The target is the non-specific lipid-transfer protein from Linum.

Target sequence (residues cited without a prefix): MISQSATRSDAAVVGCNDVRSKAGPCLSYAEGKGDQNTVPPACCDGMRNISAEAKTVEDKKGVCNCLRQVFQMFKKGLVDSWLQQIPGRCGVDVPFKLSIDADCDRFDIETPLV

Starting antibody Fv (heavy chain H:, light chain L:, each numbered sequentially): VH: EVQLVESGGGLVQPGGSLRLSCAASGFTFSYADLDWVRQAPGKGLEWVADVFLNRDKTIYNQRFKGRFTLSVDRSKNTLYLQMNSLRAEDTAVYYCARLTVETHGLTYWGQGTLVTVSS VL: DIQMTQSPSSLSASVGDRVTITCKASQDIFFLAAWYQQKPGKAPKLLIYSASSLHTGVPSRFSGSGSGTDFTLTISSLQPEDFATYYCQQRMGNIATFGQGTKVEIK

All structures and binding outcomes here are computed predictions, and none has been measured in an assay.

## Round 1: CDR-H1 and CDR-L1

What happens when the starting design, our first reference, receives H:Asp33 to Ile and L:Asp28 to Lys?

Result: Predicted binding is greatly reduced. H:Asp33 forms a salt bridge with the target's Lys33, while L:Asp28 only grazes Met73. The variant cannot be placed reliably, so its contacts are unknown. Leaving Lys33 without this acidic partner is a plausible cause, though the light-chain charge reversal may contribute.

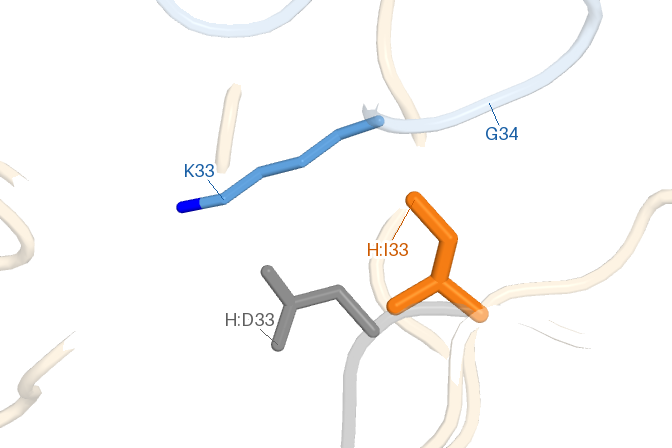
H:Asp33 to Ile near Lys33 and Gly34, with the old side chain gray, the new one orange and target residues blue. Throughout, dashed lines are the polar contacts of just the one model drawn; the discussion ignores those that don't recur across predictions.

## Round 2: CDR-L1

How do L:Asp28 to Ser and L:Leu32 to Ile fare?

Result: Predicted binding is essentially unchanged, and the reference stays. Serine brushes Met73 as aspartate does, and isoleucine keeps leucine's contacts with Leu27 and Phe74. This greasy helical surface seems to accept either isomer.

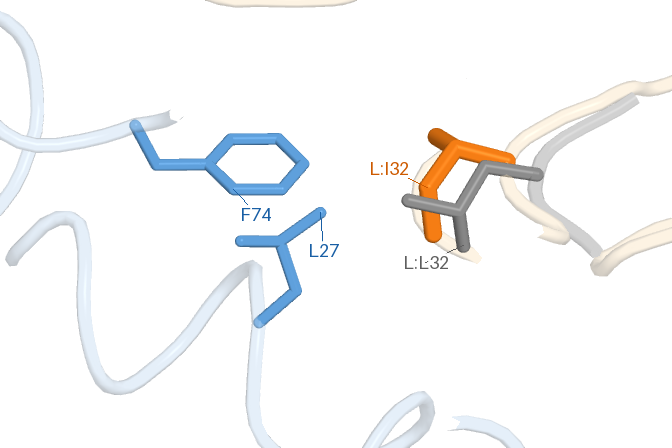
L:Leu32 to Ile beside Leu27 and Phe74.

## Round 3: CDR-L1 and CDR-L3

What follows from L:Leu32 to Tyr with L:Met92 to Trp?

Result: The pair underperforms badly in silico and is dropped. In the reference, both residues lie against Phe74, with L:Leu32 also reaching Leu27 and L:Met92 reaching Met73. No dependable pose emerges for the variant, perhaps because bulky, rigid rings crowd a surface that aliphatic chains already cover.

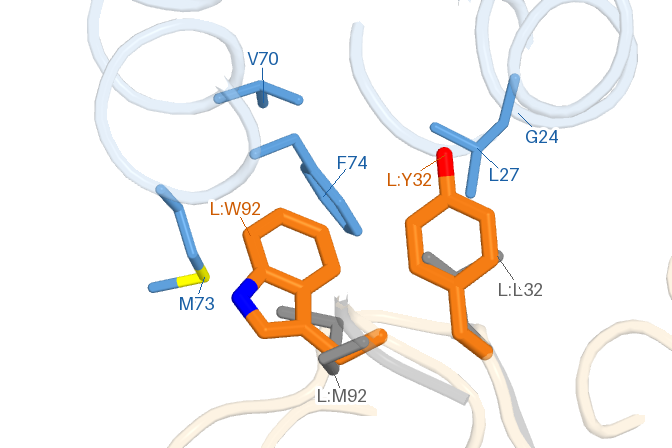
L:Met92 to Trp and L:Leu32 to Tyr, overlaid on the reference pose near Leu27, Met73 and Phe74.

## Round 4: CDR-H1 and CDR-H3

What is the effect of H:Tyr31 to Phe and H:Val101 to Ser?

Result: These swaps are predicted to impair binding severely, so neither is kept. H:Tyr31 rests on the loop at Gly34 and Asp35, and H:Val101 nestles among Ser28, Tyr29, Lys33 and Pro40. The variant's placement is uncertain. A small polar serine probably fills valine's niche poorly, but the missing tyrosine hydroxyl could also matter.

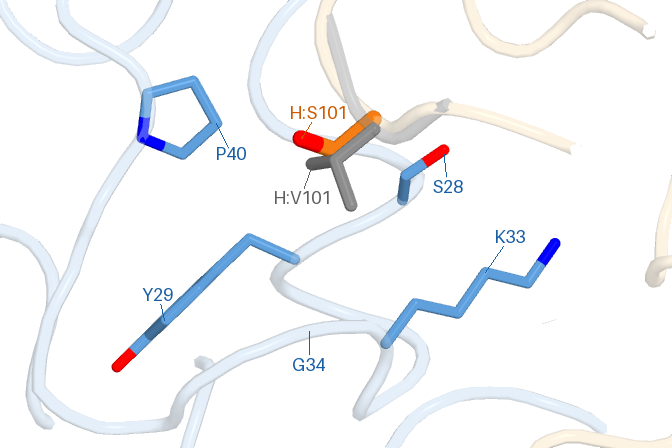
H:Val101 to Ser, overlaid on the reference pose among Ser28, Tyr29, Lys33 and Pro40.

## Round 5: CDR-H3 and CDR-L3

How does the design respond to H:His104 to Ser and L:Gly93 to Ile?

Result: Predicted binding is improved, making this the new reference. Serine gives up histidine's contact with Leu27 but preserves the hydrogen bond to Ser28. Where glycine hardly reaches Phe74, isoleucine presses against it and Lys76. The added nonpolar contact may help, although neither swap is tested alone.

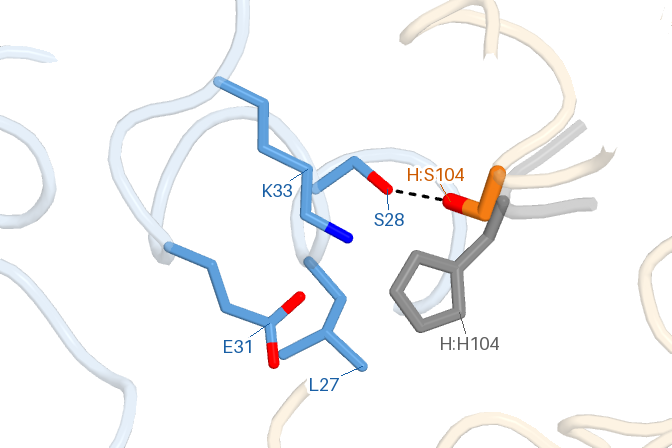
H:His104 to Ser near Leu27, Ser28, Glu31 and Lys33.

## Round 6: CDR-H2 and CDR-L1

What do H:Phe52 to Asn and L:Phe30 to Met bring?

Result: The variant outperforms the reference in silico and replaces it. H:Phe52 leans on Lys33, whereas asparagine hydrogen-bonds to the Gly32 backbone, a bond that H:Asn54 loses. Methionine retains the contacts with Arg20, Met73 and Phe74 and adds Val70, possibly because a flexible chain follows the helical surface more closely. Nearby, L:Asp28 gains a salt bridge with Arg20.

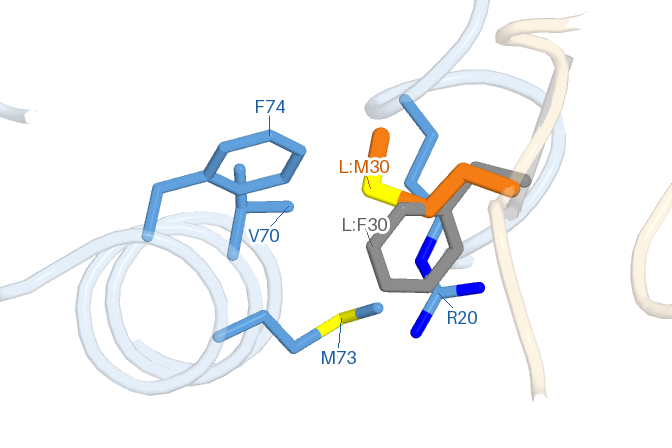
L:Phe30 to Met among Arg20, Val70, Met73 and Phe74.

## Round 7: CDR-H3 and CDR-L3

Where do H:Ser104 to Asp and L:Ile93 to Ala lead?

Result: Together they are predicted to improve binding, and both carry forward. Aspartate still touches Ser28 but trades the hydrogen bond for a salt bridge with Lys33, despite lying near the like-charged Glu31. Alanine only skims Glu31 and Phe74, so isoleucine's fuller contact with Phe74 appears dispensable. New backbone hydrogen bonds, linking H:Val101 with Ser28 and L:Asn94 with Glu31, may also contribute.

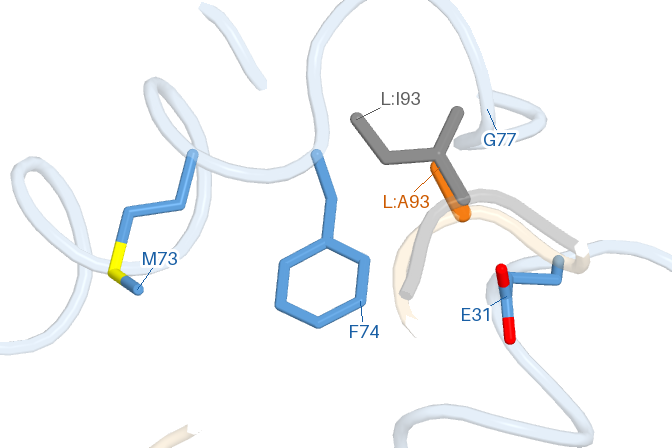
L:Ile93 to Ala near Glu31, Met73, Phe74 and Gly77.

## Round 8: CDR-H2 and CDR-L3

What comes of H:Lys57 to Leu, L:Met92 to Ile and L:Asn94 to Ser?

Result: Predicted binding is improved, and the reference takes on all three. H:Lys57 is only in faint contact with Lys76, and leucine has no lasting target partner. Isoleucine covers Met73 and Phe74 as methionine does. Serine keeps asparagine's hydrogen bonds to Glu31 and Lys33 and bonds further with Glu31.

Elsewhere, Lys33 switches its salt bridge from H:Asp104 to H:Asp33, while H:Tyr31 and H:Asn52 gain bonds to the backbone of Gly34 and Glu31, respectively. This richer polar network may explain the gain, but no single swap can be credited.

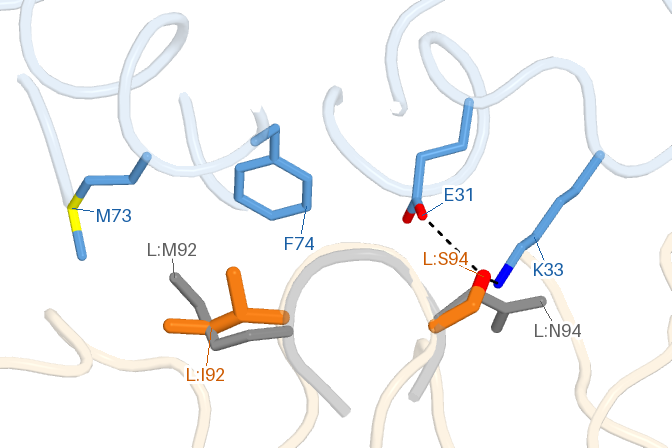
L:Asn94 to Ser and L:Met92 to Ile beside Glu31, Lys33, Met73 and Phe74.

## Round 9: CDR-H2 and CDR-L3

How do H:Asn54 to Trp and L:Ile92 to Tyr compare with the reference?

Result: Predicted binding is sharply reduced, and the reference stands. H:Asn54 bonds to the backbone of Gly32 and Gly34 and touches Trp82, while L:Ile92 sits on Met73 and Phe74. The variant finds no convincing pose. As in round 3, an aromatic at L:92 accompanies a large loss, suggesting crowding, although the tryptophan could equally be too big.

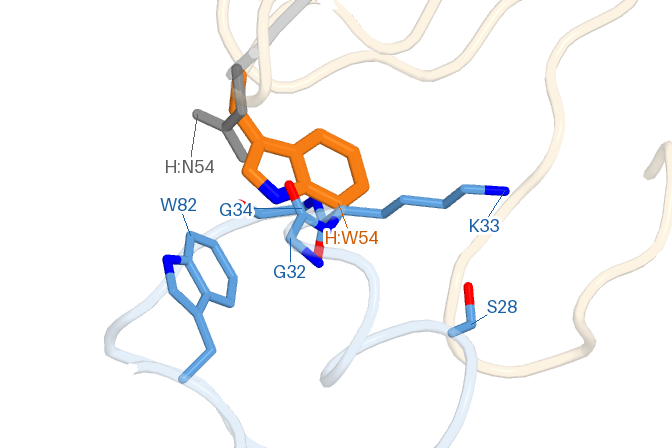
H:Asn54 to Trp, overlaid on the reference pose near Gly32, Gly34 and Trp82.

## Round 10: CDR-H1 and CDR-L3

What changes with H:Tyr31 to Leu and L:Ala93 to Gly?

Result: This variant underperforms in silico and is set aside. Leucine keeps Asp35 but loses tyrosine's contact and backbone bond with Gly34. Alanine rests on Phe74 in the current reference, and glycine scarcely reaches it. H:Asn52 and H:Asn54 also lose backbone bonds, hinting that the hold on the Glu31–Gly34 stretch loosens.

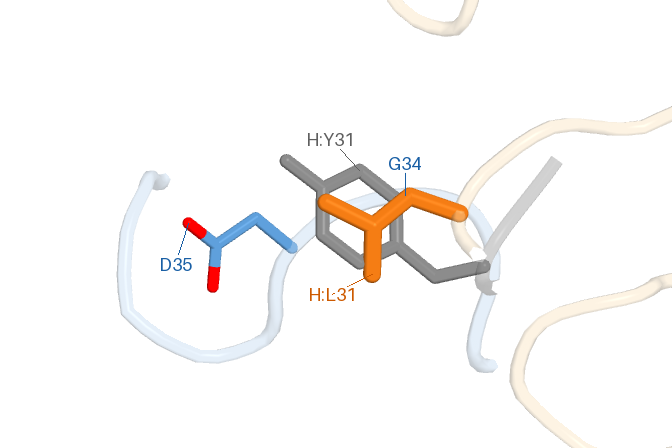
H:Tyr31 to Leu beside Gly34 and Asp35.

## Round 11: CDR-H3 and CDR-L3

What is the outcome of H:Val101 to Ala with L:Ile92 to Glu?

Result: The swaps are predicted to impair binding and are discarded. Alanine touches Lys33 and gains a backbone bond with Ser28, but no longer reaches Tyr29 or Pro40. Glutamate stays on Phe74 and loses Met73. An underfilled niche and a charge on a nonpolar patch are both likely costs.

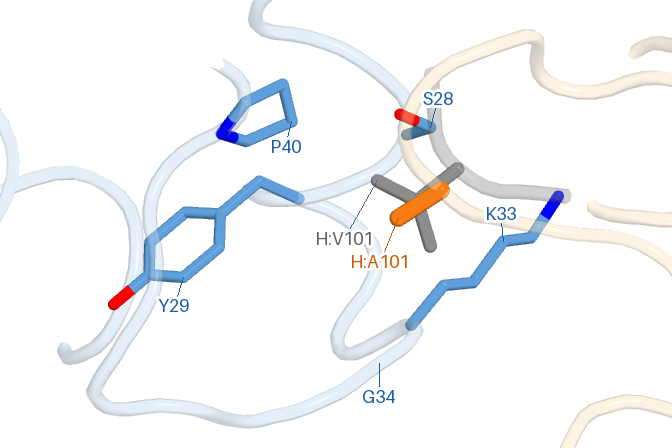
H:Val101 to Ala among Ser28, Tyr29, Lys33 and Pro40.

## Round 12: CDR-L1 and CDR-L3

What do L:Asp28 to Asn, L:Phe31 to Ala and L:Ser94 to Lys do?

Result: Predicted binding is heavily reduced, so the reference remains. With no trustworthy pose, we can only reason from the old contacts. Asparagine cannot keep the salt bridge with Arg20, which was absent when serine was tolerated in round 2. Alanine is too small to replace the ring lying on Asn17, Arg20 and Ser21. Lysine would bring positive charge near Lys33, where serine hydrogen-bonds.

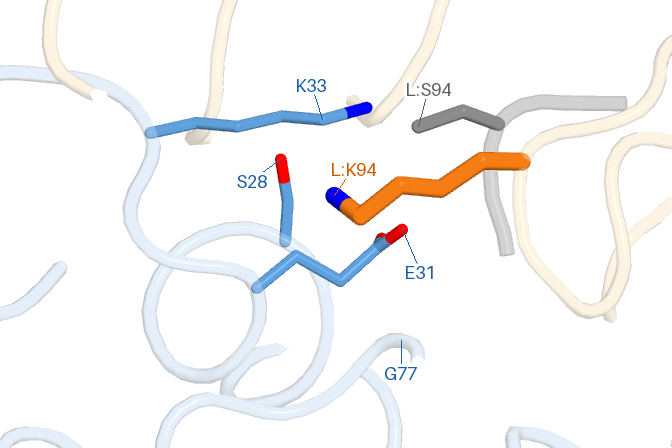
L:Ser94 to Lys, overlaid on the reference pose near Ser28, Glu31 and Lys33.

## Round 13: CDR-H1 and CDR-H2

How does the interface take H:Asp33 to Glu and H:Asn52 to Thr?

Result: The pair underperforms in silico and is not adopted. Glutamate preserves the salt bridge with Lys33. Threonine, however, merely grazes Gly32 and Lys33, forfeiting asparagine's bonds to the Glu31 and Gly32 backbone. That loss is the more visible explanation, though the longer acid may also shift the fit.

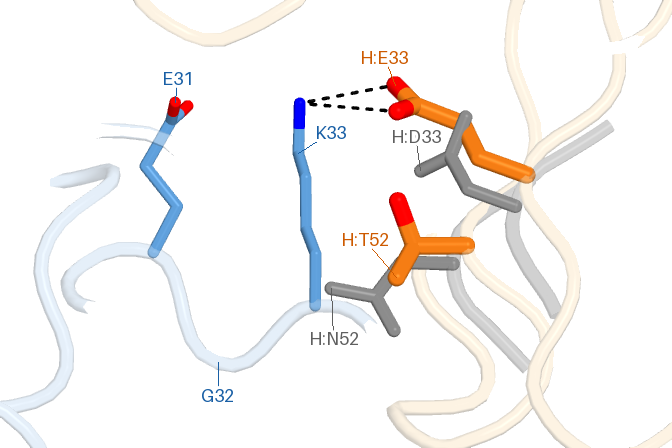
H:Asn52 to Thr and H:Asp33 to Glu near Glu31, Gly32 and Lys33.

## Round 14: CDR-H2

What happens with H:Asn52 to Ser and H:Arg55 to Asn?

Result: Predicted binding is reduced, and the reference is retained. Serine bonds to Lys33 instead of the target backbone. H:Arg55 reaches the backbone of Glu31 and Gly77 and lies against Val79, whereas asparagine just brushes Gly32. Both replacements appear too short to maintain the backbone bonds.

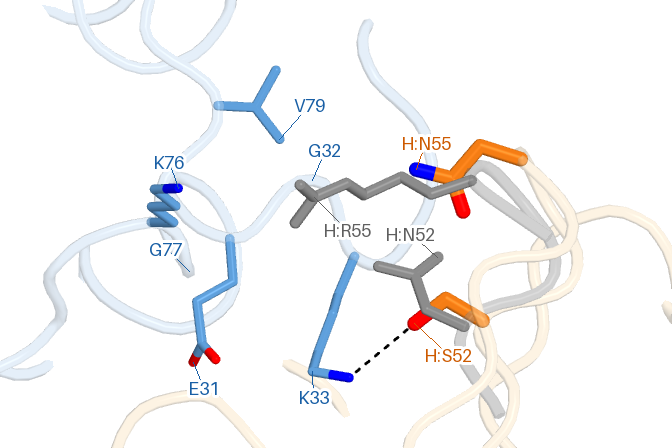
H:Arg55 to Asn and H:Asn52 to Ser near Glu31, Gly32, Lys33, Gly77 and Val79.

## Round 15: CDR-H2 and CDR-L3

What effect do H:Asn54 to Val and L:Ile92 to Leu have?

Result: Predicted binding is about level, and the reference is kept. Valine gives up the bonds to Gly32 and Gly34 but sits against Gly34 and Trp82, so nonpolar contact may compensate. Leucine covers Met73 and Phe74 just as isoleucine does.

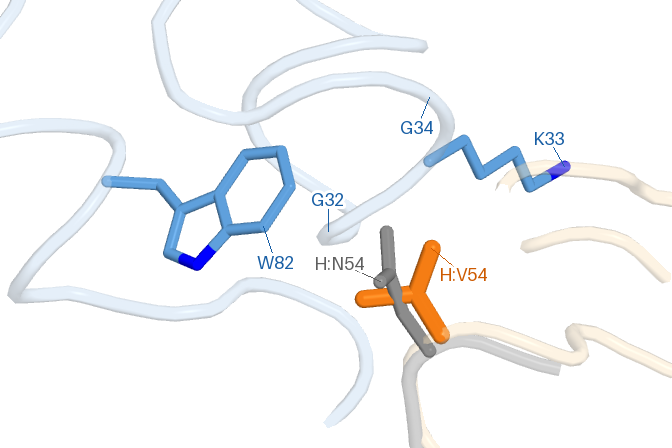
H:Asn54 to Val beside Gly32, Gly34 and Trp82.

## Round 16: CDR-H2

How do H:Asn52 to Gly and H:Arg55 to Gln turn out?

Result: They are predicted to impair binding severely, and neither is kept. Glycine makes no stable target contact, and glutamine rests on Gly32 without arginine's links to Glu31, Gly77 and Val79. H:Asn54 and L:Ser94 also lose bonds, to Gly32 and Glu31, suggesting that the surrounding network depends on one or both positions.

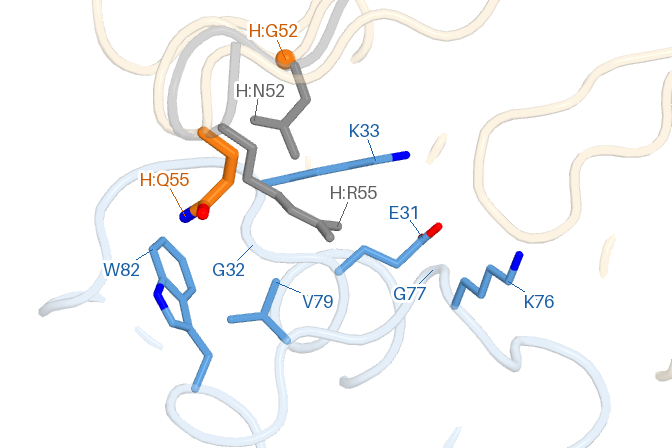
H:Arg55 to Gln and H:Asn52 to Gly near Glu31, Gly32, Gly77 and Val79.

## What the predictions favor

The best design is the round 8 reference, which has a confidently modelled interface and far outperforms the start in silico.

Final sequence: VH: EVQLVESGGGLVQPGGSLRLSCAASGFTFSYADLDWVRQAPGKGLEWVADVNLNRDLTIYNQRFKGRFTLSVDRSKNTLYLQMNSLRAEDTAVYYCARLTVETDGLTYWGQGTLVTVSS VL: DIQMTQSPSSLSASVGDRVTITCKASQDIMFLAAWYQQKPGKAPKLLIYSASSLHTGVPSRFSGSGSGTDFTLTISSLQPEDFATYYCQQRIASIATFGQGTKVEIK

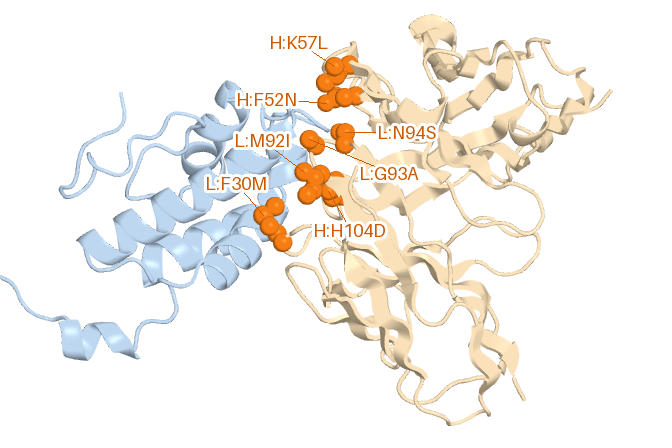
The final complex, with the target pale blue, the binder pale orange and side chains that differ from the start as orange spheres.

Because swaps always come in groups, each positional preference is an inference. Around the target's Glu31–Asp35 stretch, the predictions favor polar partners of the right length: Asn at H:52 and Arg at H:55 for the backbone, Asp at H:33 for Lys33, and Ser at L:94 for Glu31 and Lys33. Tyr at H:31 covers Gly34 and Asp35, Val at H:101 fills the niche by Tyr29 and Pro40, and H:54 accepts Asn or Val. Asp at H:104 is retained, though its final contacts do not explain a benefit.

On the helical patch of Leu27, Val70, Met73 and Phe74, they favor aliphatic side chains: Met at L:30, Leu or Ile at L:32, Ile or Leu at L:92, and Ala at L:93. At its edge, L:Asp28 and L:Phe31 engage Arg20.

The predictions argue against large aromatics at L:32, L:92 and H:54, an acid at L:92, and lysine at L:94. They also disfavor removing the charge at H:33 or shortening the side chains at H:55, H:101 or the asparagine at H:52.